Fitting a nanobody to a KEOPS subunit

A tyrosine on a helix, close to a beta strand, is the landmark of this binding site. The target is a subunit of the KEOPS complex from the DPANN group, and the binder is a nanobody. Every structure and binding outcome here is a computed prediction, with no laboratory measurement behind it.

Target sequence: MTETYTATISVKGDPEKLYECLAPEQVEYDRSSFNIKKIKDGLEFEITSKDATALRATLNAISQSLIIFEKAAKPERKTK

Starting nanobody: EVQLVESGGGLVQPGGSLRLSCAASGFTIRDYTIAWFRQAPGKEREGVSGIAVRFGSPYYADSVKGRFTISSDNAKNTVYLQMNSLRPEDTAVYYCARSEDFHFGPLREGDYDYWGKGTLVTVSS

Backbone model:
């Protein structure tokens, strides 16, 4: 009951392009939630999870979307 | 002027159905999260269902999963709550609310900045 795991991810970039790369359905919401706020130069993700496993899963889902965004913003780069 | 107008409440027998509408004006629902909250007499207001409209991402409280369906119609700038298999404990004033942020998961009352006046739903024999 007193244990809550939180994380914040801030991303610089065009909010509309970031939104196009998100896949919110990949997150299971029974143990996690997250919010997306617009900030000056991009977006801020605020994550709350009931346990560390749920936090990791939610962070992984968001990170996968950010990889897509990074590739779309810099398609000429070899990033491996 | 931002407004949210709920409609569709009424008296219905247990097992019945109602469809609530939340008609929005002064803003475009696609860019927001729209949610339904309810408050039974003598109880705290609780989250029922919400939708991050741009993403079509619905959330349902456990007490209503499988019975309630939230949807949106961008052309009419309206969010709907289809309530099936109604029970006496669903009796409450239902409020529509807006948040400027996209929310995914359980609803928190403090995240919503504009509220409708509510529509009464009574489920009784």
């Amino acid at each position: 009951m007193t244990e809550t795991y939180t994380a914040t991810i801030s991303v610089k970039g065009d909010p509309e392009k970031l939104y196009e790369c998100l896949a919110p359905e990949q997150v299971e919401y029974d143990r996690s939630s997250f919010n997306i706020k617009k900030i000056k130069d991009g977006l801020e993700f605020e994550i709350t999870s009931k346990d560390a496993t749920a936090l990791r899963a939610t962070l992984n889902a968001i990170s996968q979307s950010l990889i897509i965004f990074e590739k779309a913003a810099k398609p000429e780069r070899k990033t491996k | 002027e931002v407004q949210l107008v709920e409609s569709g409440g009424g008296l219905v027998q247990p097992g019945g159905s109602l469809r609530l509408s939340c008609a929005a004006s002064g803003f475009t629902i696609r860019d927001y999260t729209i949610a339904w909250f309810r408050q039974a007499p003598g109880k705290e207001r609780e989250g029922v269902s919400g939708i991050a409209v741009r993403f079509g991402s619905p959330y349902y409280a456990d007490s209503v999963k499988g019975r309630f369906t939230i949807s949106s119609d961008n052309a009419k700038n309206t969010v709907y709550l289809q309530m099936n298999s109604l029970r006496p404990e669903d009796t409450a004033v239902y409020y529509c609310a807006r948040s400027e942020d996209f929310h995914f998961g359980p609803l928190r009352e403090g995240d919503y900045d504009y509220w409708g006046k509510g529509t009464l739903v009574t489920v009784s024999s």

In the binder's CDR2 loop, R54 forms a salt bridge with target E16 and leans on the tyrosine, Y19, while F55 rests against target Y19, L22 and P24. In CDR3, F102 and F104 make backbone-to-backbone hydrogen bonds with target I36 and F34, respectively. F102 also meets Y19, and F104 nestles among target P24, Y29, F34 and I36. Binder D101 lies against target K37, and binder H103 hydrogen-bonds to target N35.

Each trial changes the best binder so far, called the template, and is compared with it.

Which direction does predicted affinity move with F to I at position 55 and D to P at position 101? Sharply downward. The variant has no reliable bound pose, so its contacts are unknown. It gives up a ring that meets target Y19, L22 and P24, and proline may constrain CDR3 beside the target's strand. Either could be costly.

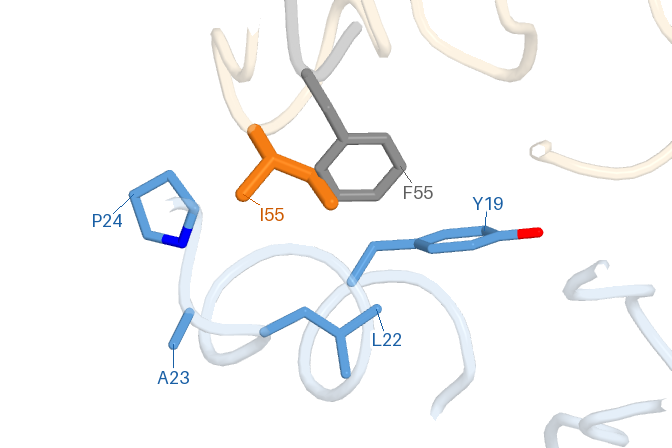
F to I at position 55, with the old side chain in gray, the new one in orange, and target Y19, L22 and P24 in blue. These views use one predicted model apiece and draw its polar contacts as dashes; the text goes by what most predictions agree on, which may be fewer bonds.

True or false: F to M at position 102 with P to W at position 106 strengthens binding. True, predicted binding improves. M102 keeps the backbone bond and the contact with target Y19, and also settles against I36. Where proline only grazes the target, W106 spreads across its R31, S32, S33, T48 and K50, and both W106 and F104 gain backbone hydrogen bonds to S33. The broader contact plausibly helps, though neither change is tested alone. Both enter the template.

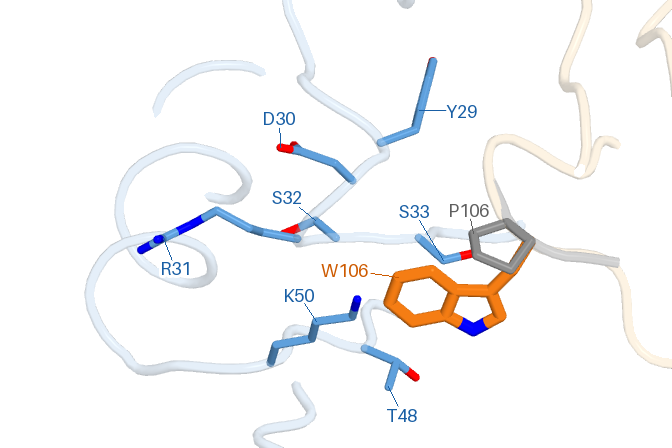
P to W at position 106, beside target R31, S32, S33, T48 and K50.

Does combining R to I at position 54, W to L at position 106 and R to K at position 108 reduce binding? Yes, predicted binding falls steeply, and no dependable pose emerges. Isoleucine cannot form R54's salt bridge with target E16, and leucine offers less surface than tryptophan, but these are only possible causes.

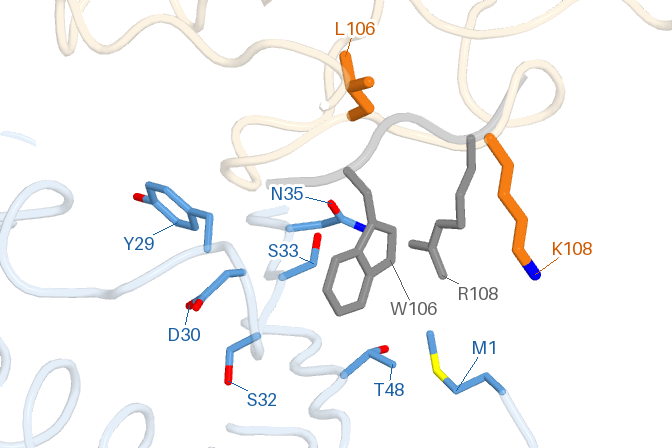
W to L at position 106 and R to K at position 108, laid onto the template's pose near target S33, N35 and T48.

How would S to L at position 57 and F to L at position 104 change the binder's engagement with the target? They greatly weaken it in the model. L57 adds contact with target P24, E25 and Y29, and L104 keeps the ring's neighbors. However, position 104 loses its backbone hydrogen bond to target S33, and binder H103 no longer presses against N35. Leucine may fill this hydrophobic patch less well than a flat ring.

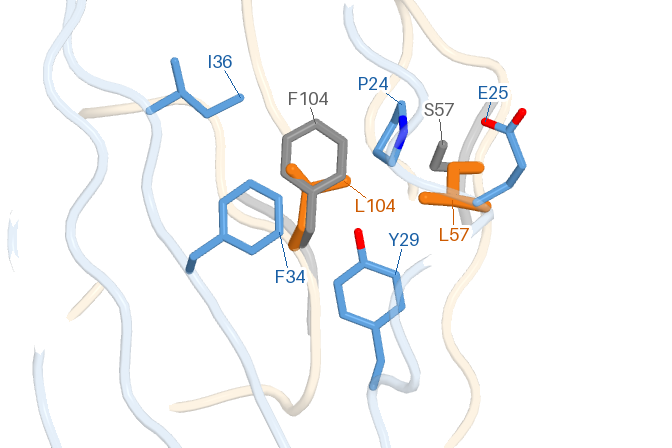
F to L at position 104 and S to L at position 57, among target P24, E25, Y29, F34 and I36.

Where does predicted affinity go with F to Y at position 55, G to Y at position 105 and R to F at position 108? Far downward. The binder cannot be placed with confidence. G105 sits close to target Y29, S32 and S33, where a large ring might crowd the loop, though the other changes could also be responsible.

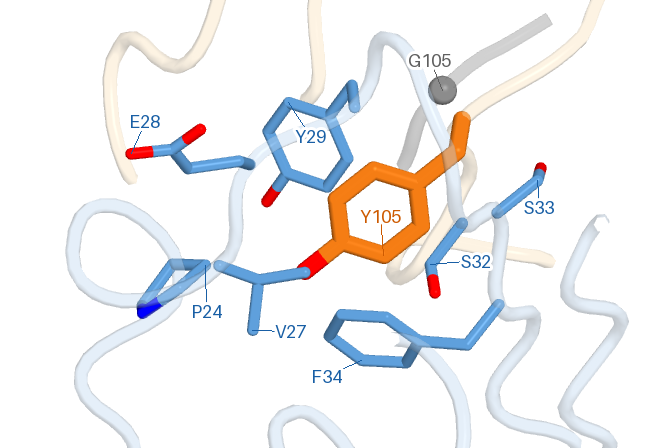
G to Y at position 105, overlaid on the template's pose near target Y29, S32 and S33.

True or false: S to N at position 57 with M to R at position 102 strengthens binding. False; predicted binding gets much weaker. N57 remains peripheral. R102 hydrogen-bonds to target Y19 but no longer nestles against I36, and the binder shifts. Its R54 loses both E16 and Y19, and its F55 leaves L22. New hydrogen bonds apparently do not repay the disruption to CDR2.

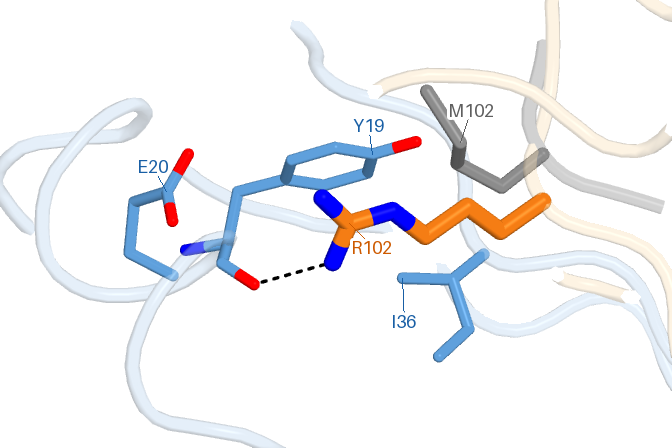
M to R at position 102, with target Y19, E20 and I36.

Do F to L at position 55 and D to N at position 101 reduce binding? Yes, the predicted loss is large. L55 keeps target L22 and P24 but misses Y19. N101 adds contact with target N35, while binder H103 loses its hold on that residue and M102 eases away from target I36. Some contacts appear elsewhere, but binder D62 also approaches target D30, where like charges may repel.

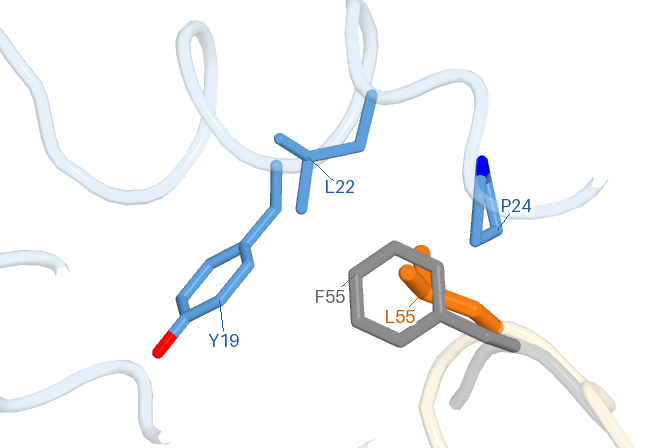
F to L at position 55, with target Y19, L22 and P24.

How would Y to L at position 59, D to E at position 101 and F to K at position 104 change engagement? They are predicted to weaken it severely, leaving no trustworthy pose. One likely difficulty is that lysine brings a charge to the largely nonpolar patch formed by target P24, Y29, F34 and I36.

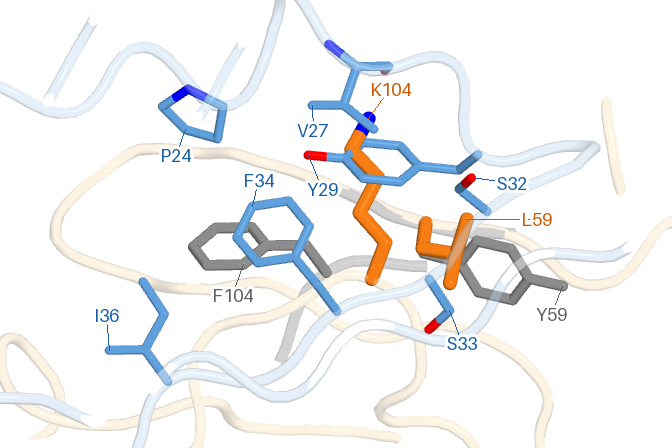
F to K at position 104 and Y to L at position 59, laid onto the template's pose near target P24, Y29, F34 and I36.

Which way does predicted affinity move with S to T at position 57, Y to G at position 59 and D to N at position 101? Steeply downward. T57 only brushes the target, G59 loses tyrosine's light touch on target Y29, and N101 meets target N35 as well as K37. The pose shifts, and binder F104 parts from Y29. Y59 may offer more support than its faint contact suggests, or the lost charge at 101 may matter.

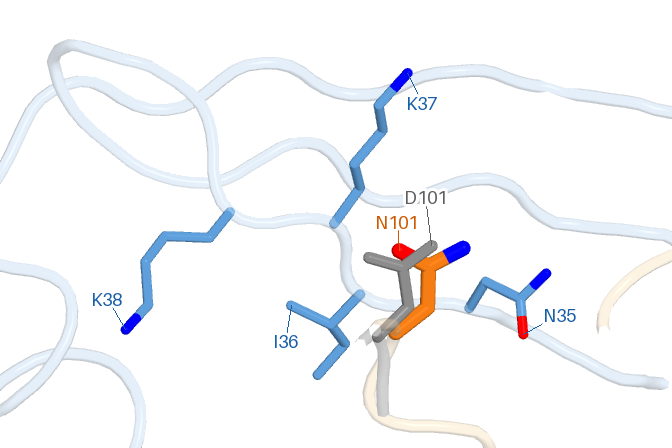
D to N at position 101, beside target N35, I36 and K37.

True or false: M to L at position 102 with R to N at position 108 strengthens binding. False; modelled binding gets weaker. L102 keeps target Y19 and the backbone bond to I36, but lacks methionine's snug fit against I36. N108 gives up arginine's glancing contacts with target N35 and T48. Either loss could contribute.

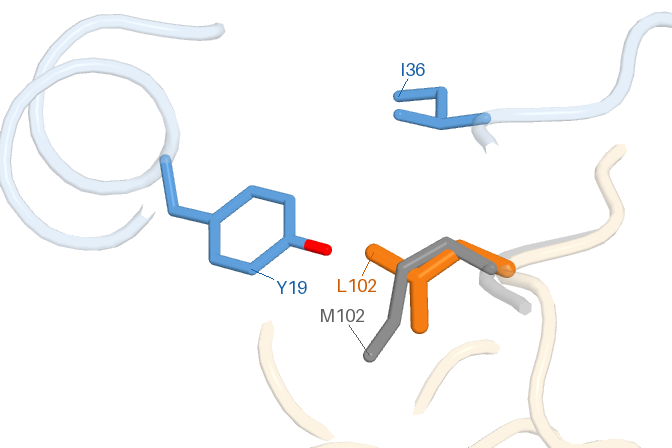
M to L at position 102, with target Y19 and I36.

Do R to Y at position 54 and H to F at position 103 reduce binding? Yes, by a wide predicted margin, and the pose is unresolved. In the template, these positions supply a salt bridge to target E16 and a hydrogen bond to target N35. Tyrosine lacks the positive charge and phenylalanine lacks histidine's polar nitrogens, which may explain the result.

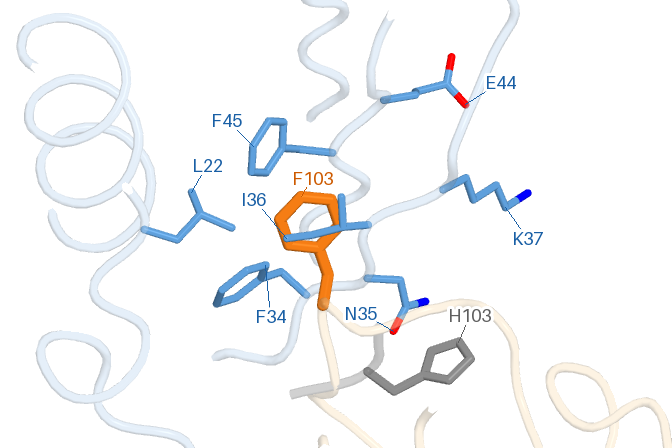
H to F at position 103, overlaid on the template's pose near target F34, N35 and I36.

How would D to Y at position 101 and H to F at position 103 change engagement? It becomes much weaker in the prediction. Y101 lies against target N35 and K37, while F103 touches N35 without histidine's hydrogen bond. Binder F104 also loses its bond to S33, and W106 loses T48. This polar stretch of the target seems poorly served by the two larger rings.

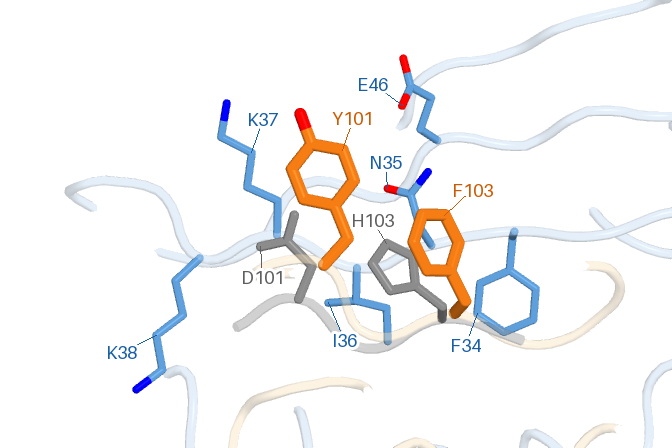
D to Y at position 101 and H to F at position 103, beside target N35 and K37.

Which direction does predicted affinity take with R to I at position 54, H to Y at position 103 and W to L at position 106? Strongly downward. Without a credible pose, contacts cannot settle why. The charge facing target E16 is again removed, this time alongside a bulkier ring at target N35 and a smaller side chain at S33.

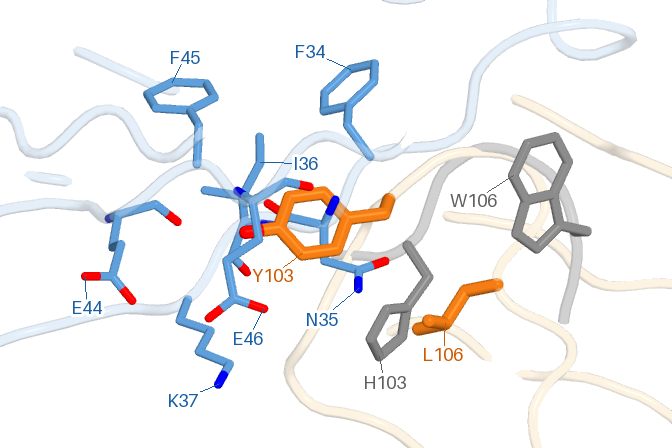
W to L at position 106 and H to Y at position 103, laid onto the template's pose with target F34, N35, K37 and E46.

True or false: S to F at position 57, F to L at position 104 and D to L at position 111 together strengthen binding. False; it is predicted to be far weaker, with the binder's placement uncertain. S57 and D111 only skim the target, so suspicion falls on losing the well-embedded F104 ring, although that change is not isolated.

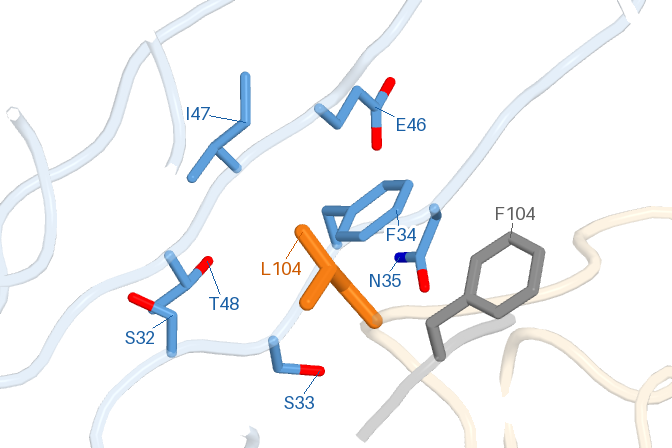
F to L at position 104, overlaid on the template's pose with target S32, S33, F34 and N35.

Do Y to N at position 59 and D to E at position 101 reduce binding? Yes, they reduce it in the model. N59 grazes target Y29 much as tyrosine does. The longer E101 keeps target K37 and gains a hydrogen bond to N35, but brings its negative charge near target E46. Repulsion may outweigh the new bond.

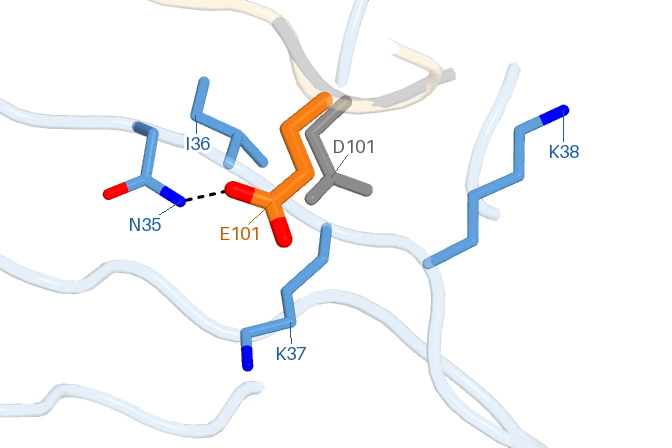
D to E at position 101, beside target N35, I36 and K37.

How would M to F at position 102, W to V at position 106 and R to P at position 108 change engagement? They strengthen predicted engagement. F102 keeps target Y19 and the backbone bond to I36, though not methionine's fit against I36. V106 retains only target S33 from tryptophan's broad footprint, the hydrogen bonds to S33 disappear, and P108 just brushes target N35. These contacts do not explain the gain; perhaps valine and proline steady a suitable loop shape. All three changes enter the template.

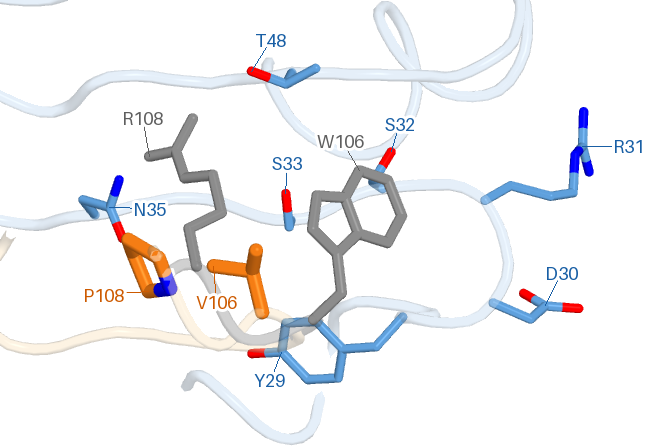
W to V at position 106 and R to P at position 108, near target S32, S33, N35 and T48.

Which way does predicted affinity move with D to G at position 101 and F to Y at position 102? A long way down. Y102 preserves phenylalanine's contacts with target Y19 and I36, whereas G101 scarcely reaches target K37. Losing that contact and loosening the backbone is a plausible cause, though the added hydroxyl cannot be cleared.

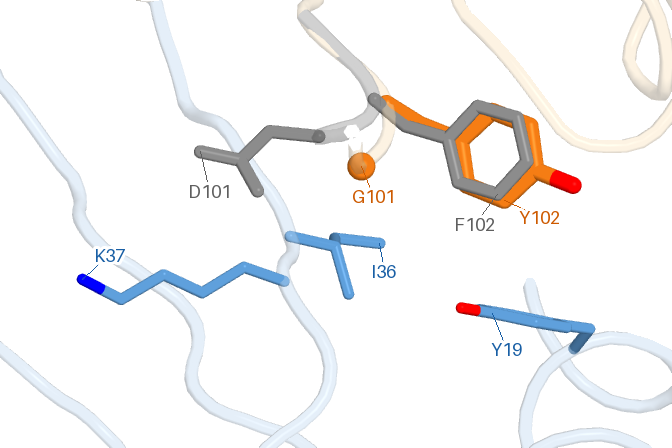
F to Y at position 102 and D to G at position 101, with target Y19, I36 and K37.

True or false: R to Y at position 54, D to N at position 101 and G to L at position 105 together strengthen binding. False; computed binding is much weaker, and no convincing pose is found. The changes remove the charges facing target E16 and K37 and add bulk near target Y29 and S33. Any of these might unsettle the interface.

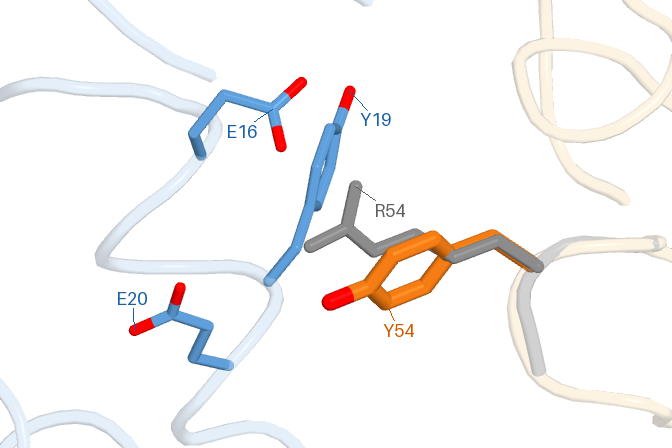
R to Y at position 54, laid onto the template's pose near target E16, Y19 and E20.

The best design overall differs from the start by P to V at position 106 and R to P at position 108, since position 102 returns to F. It is predicted to bind far better than the starting nanobody, and its interface is modelled with confidence.

Final nanobody: EVQLVESGGGLVQPGGSLRLSCAASGFTIRDYTIAWFRQAPGKEREGVSGIAVRFGSPYYADSVKGRFTISSDNAKNTVYLQMNSLRPEDTAVYYCARSEDFHFGVLPEGDYDYWGKGTLVTVSS

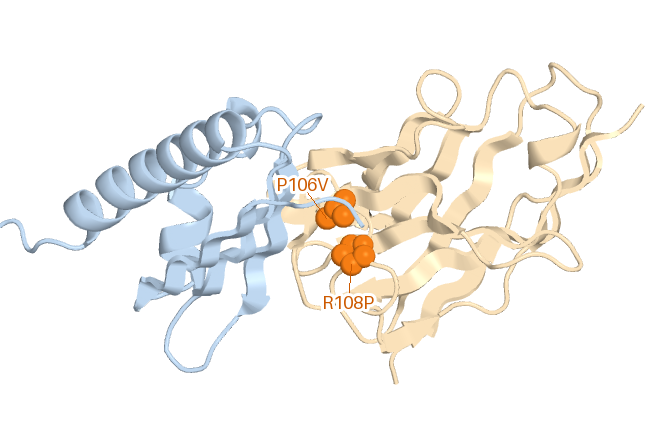
The whole final complex, with the target in pale blue, the binder in pale orange and the side chains that differ from the start as orange spheres.

The predictions favor a binder that pairs its CDR3 backbone with target F34 and I36 and covers the nearby nonpolar surface. That means phenylalanine at 104 among target P24, Y29, F34 and I36, phenylalanine at 55 over Y19, L22 and P24, and phenylalanine or methionine at 102 against Y19. Around this core, they favor arginine at 54 for target E16, a short aspartate at 101 beside K37, and histidine at 103 against N35.

There is more freedom at binder position 106, where tryptophan and valine each appear in an improved design, the latter with proline at 108. The predictions disfavor designs that put positive charge at 102 or 104, trade the rings at 55 or 104 for aliphatic side chains, replace R54, D101 or H103, or add bulk at G105. Because the changes always come in groups, each preference is an inference. Extra contacts alone are a poor guide here: the favored designs keep the CDR2 contacts and the CDR3 backbone pairing in place together.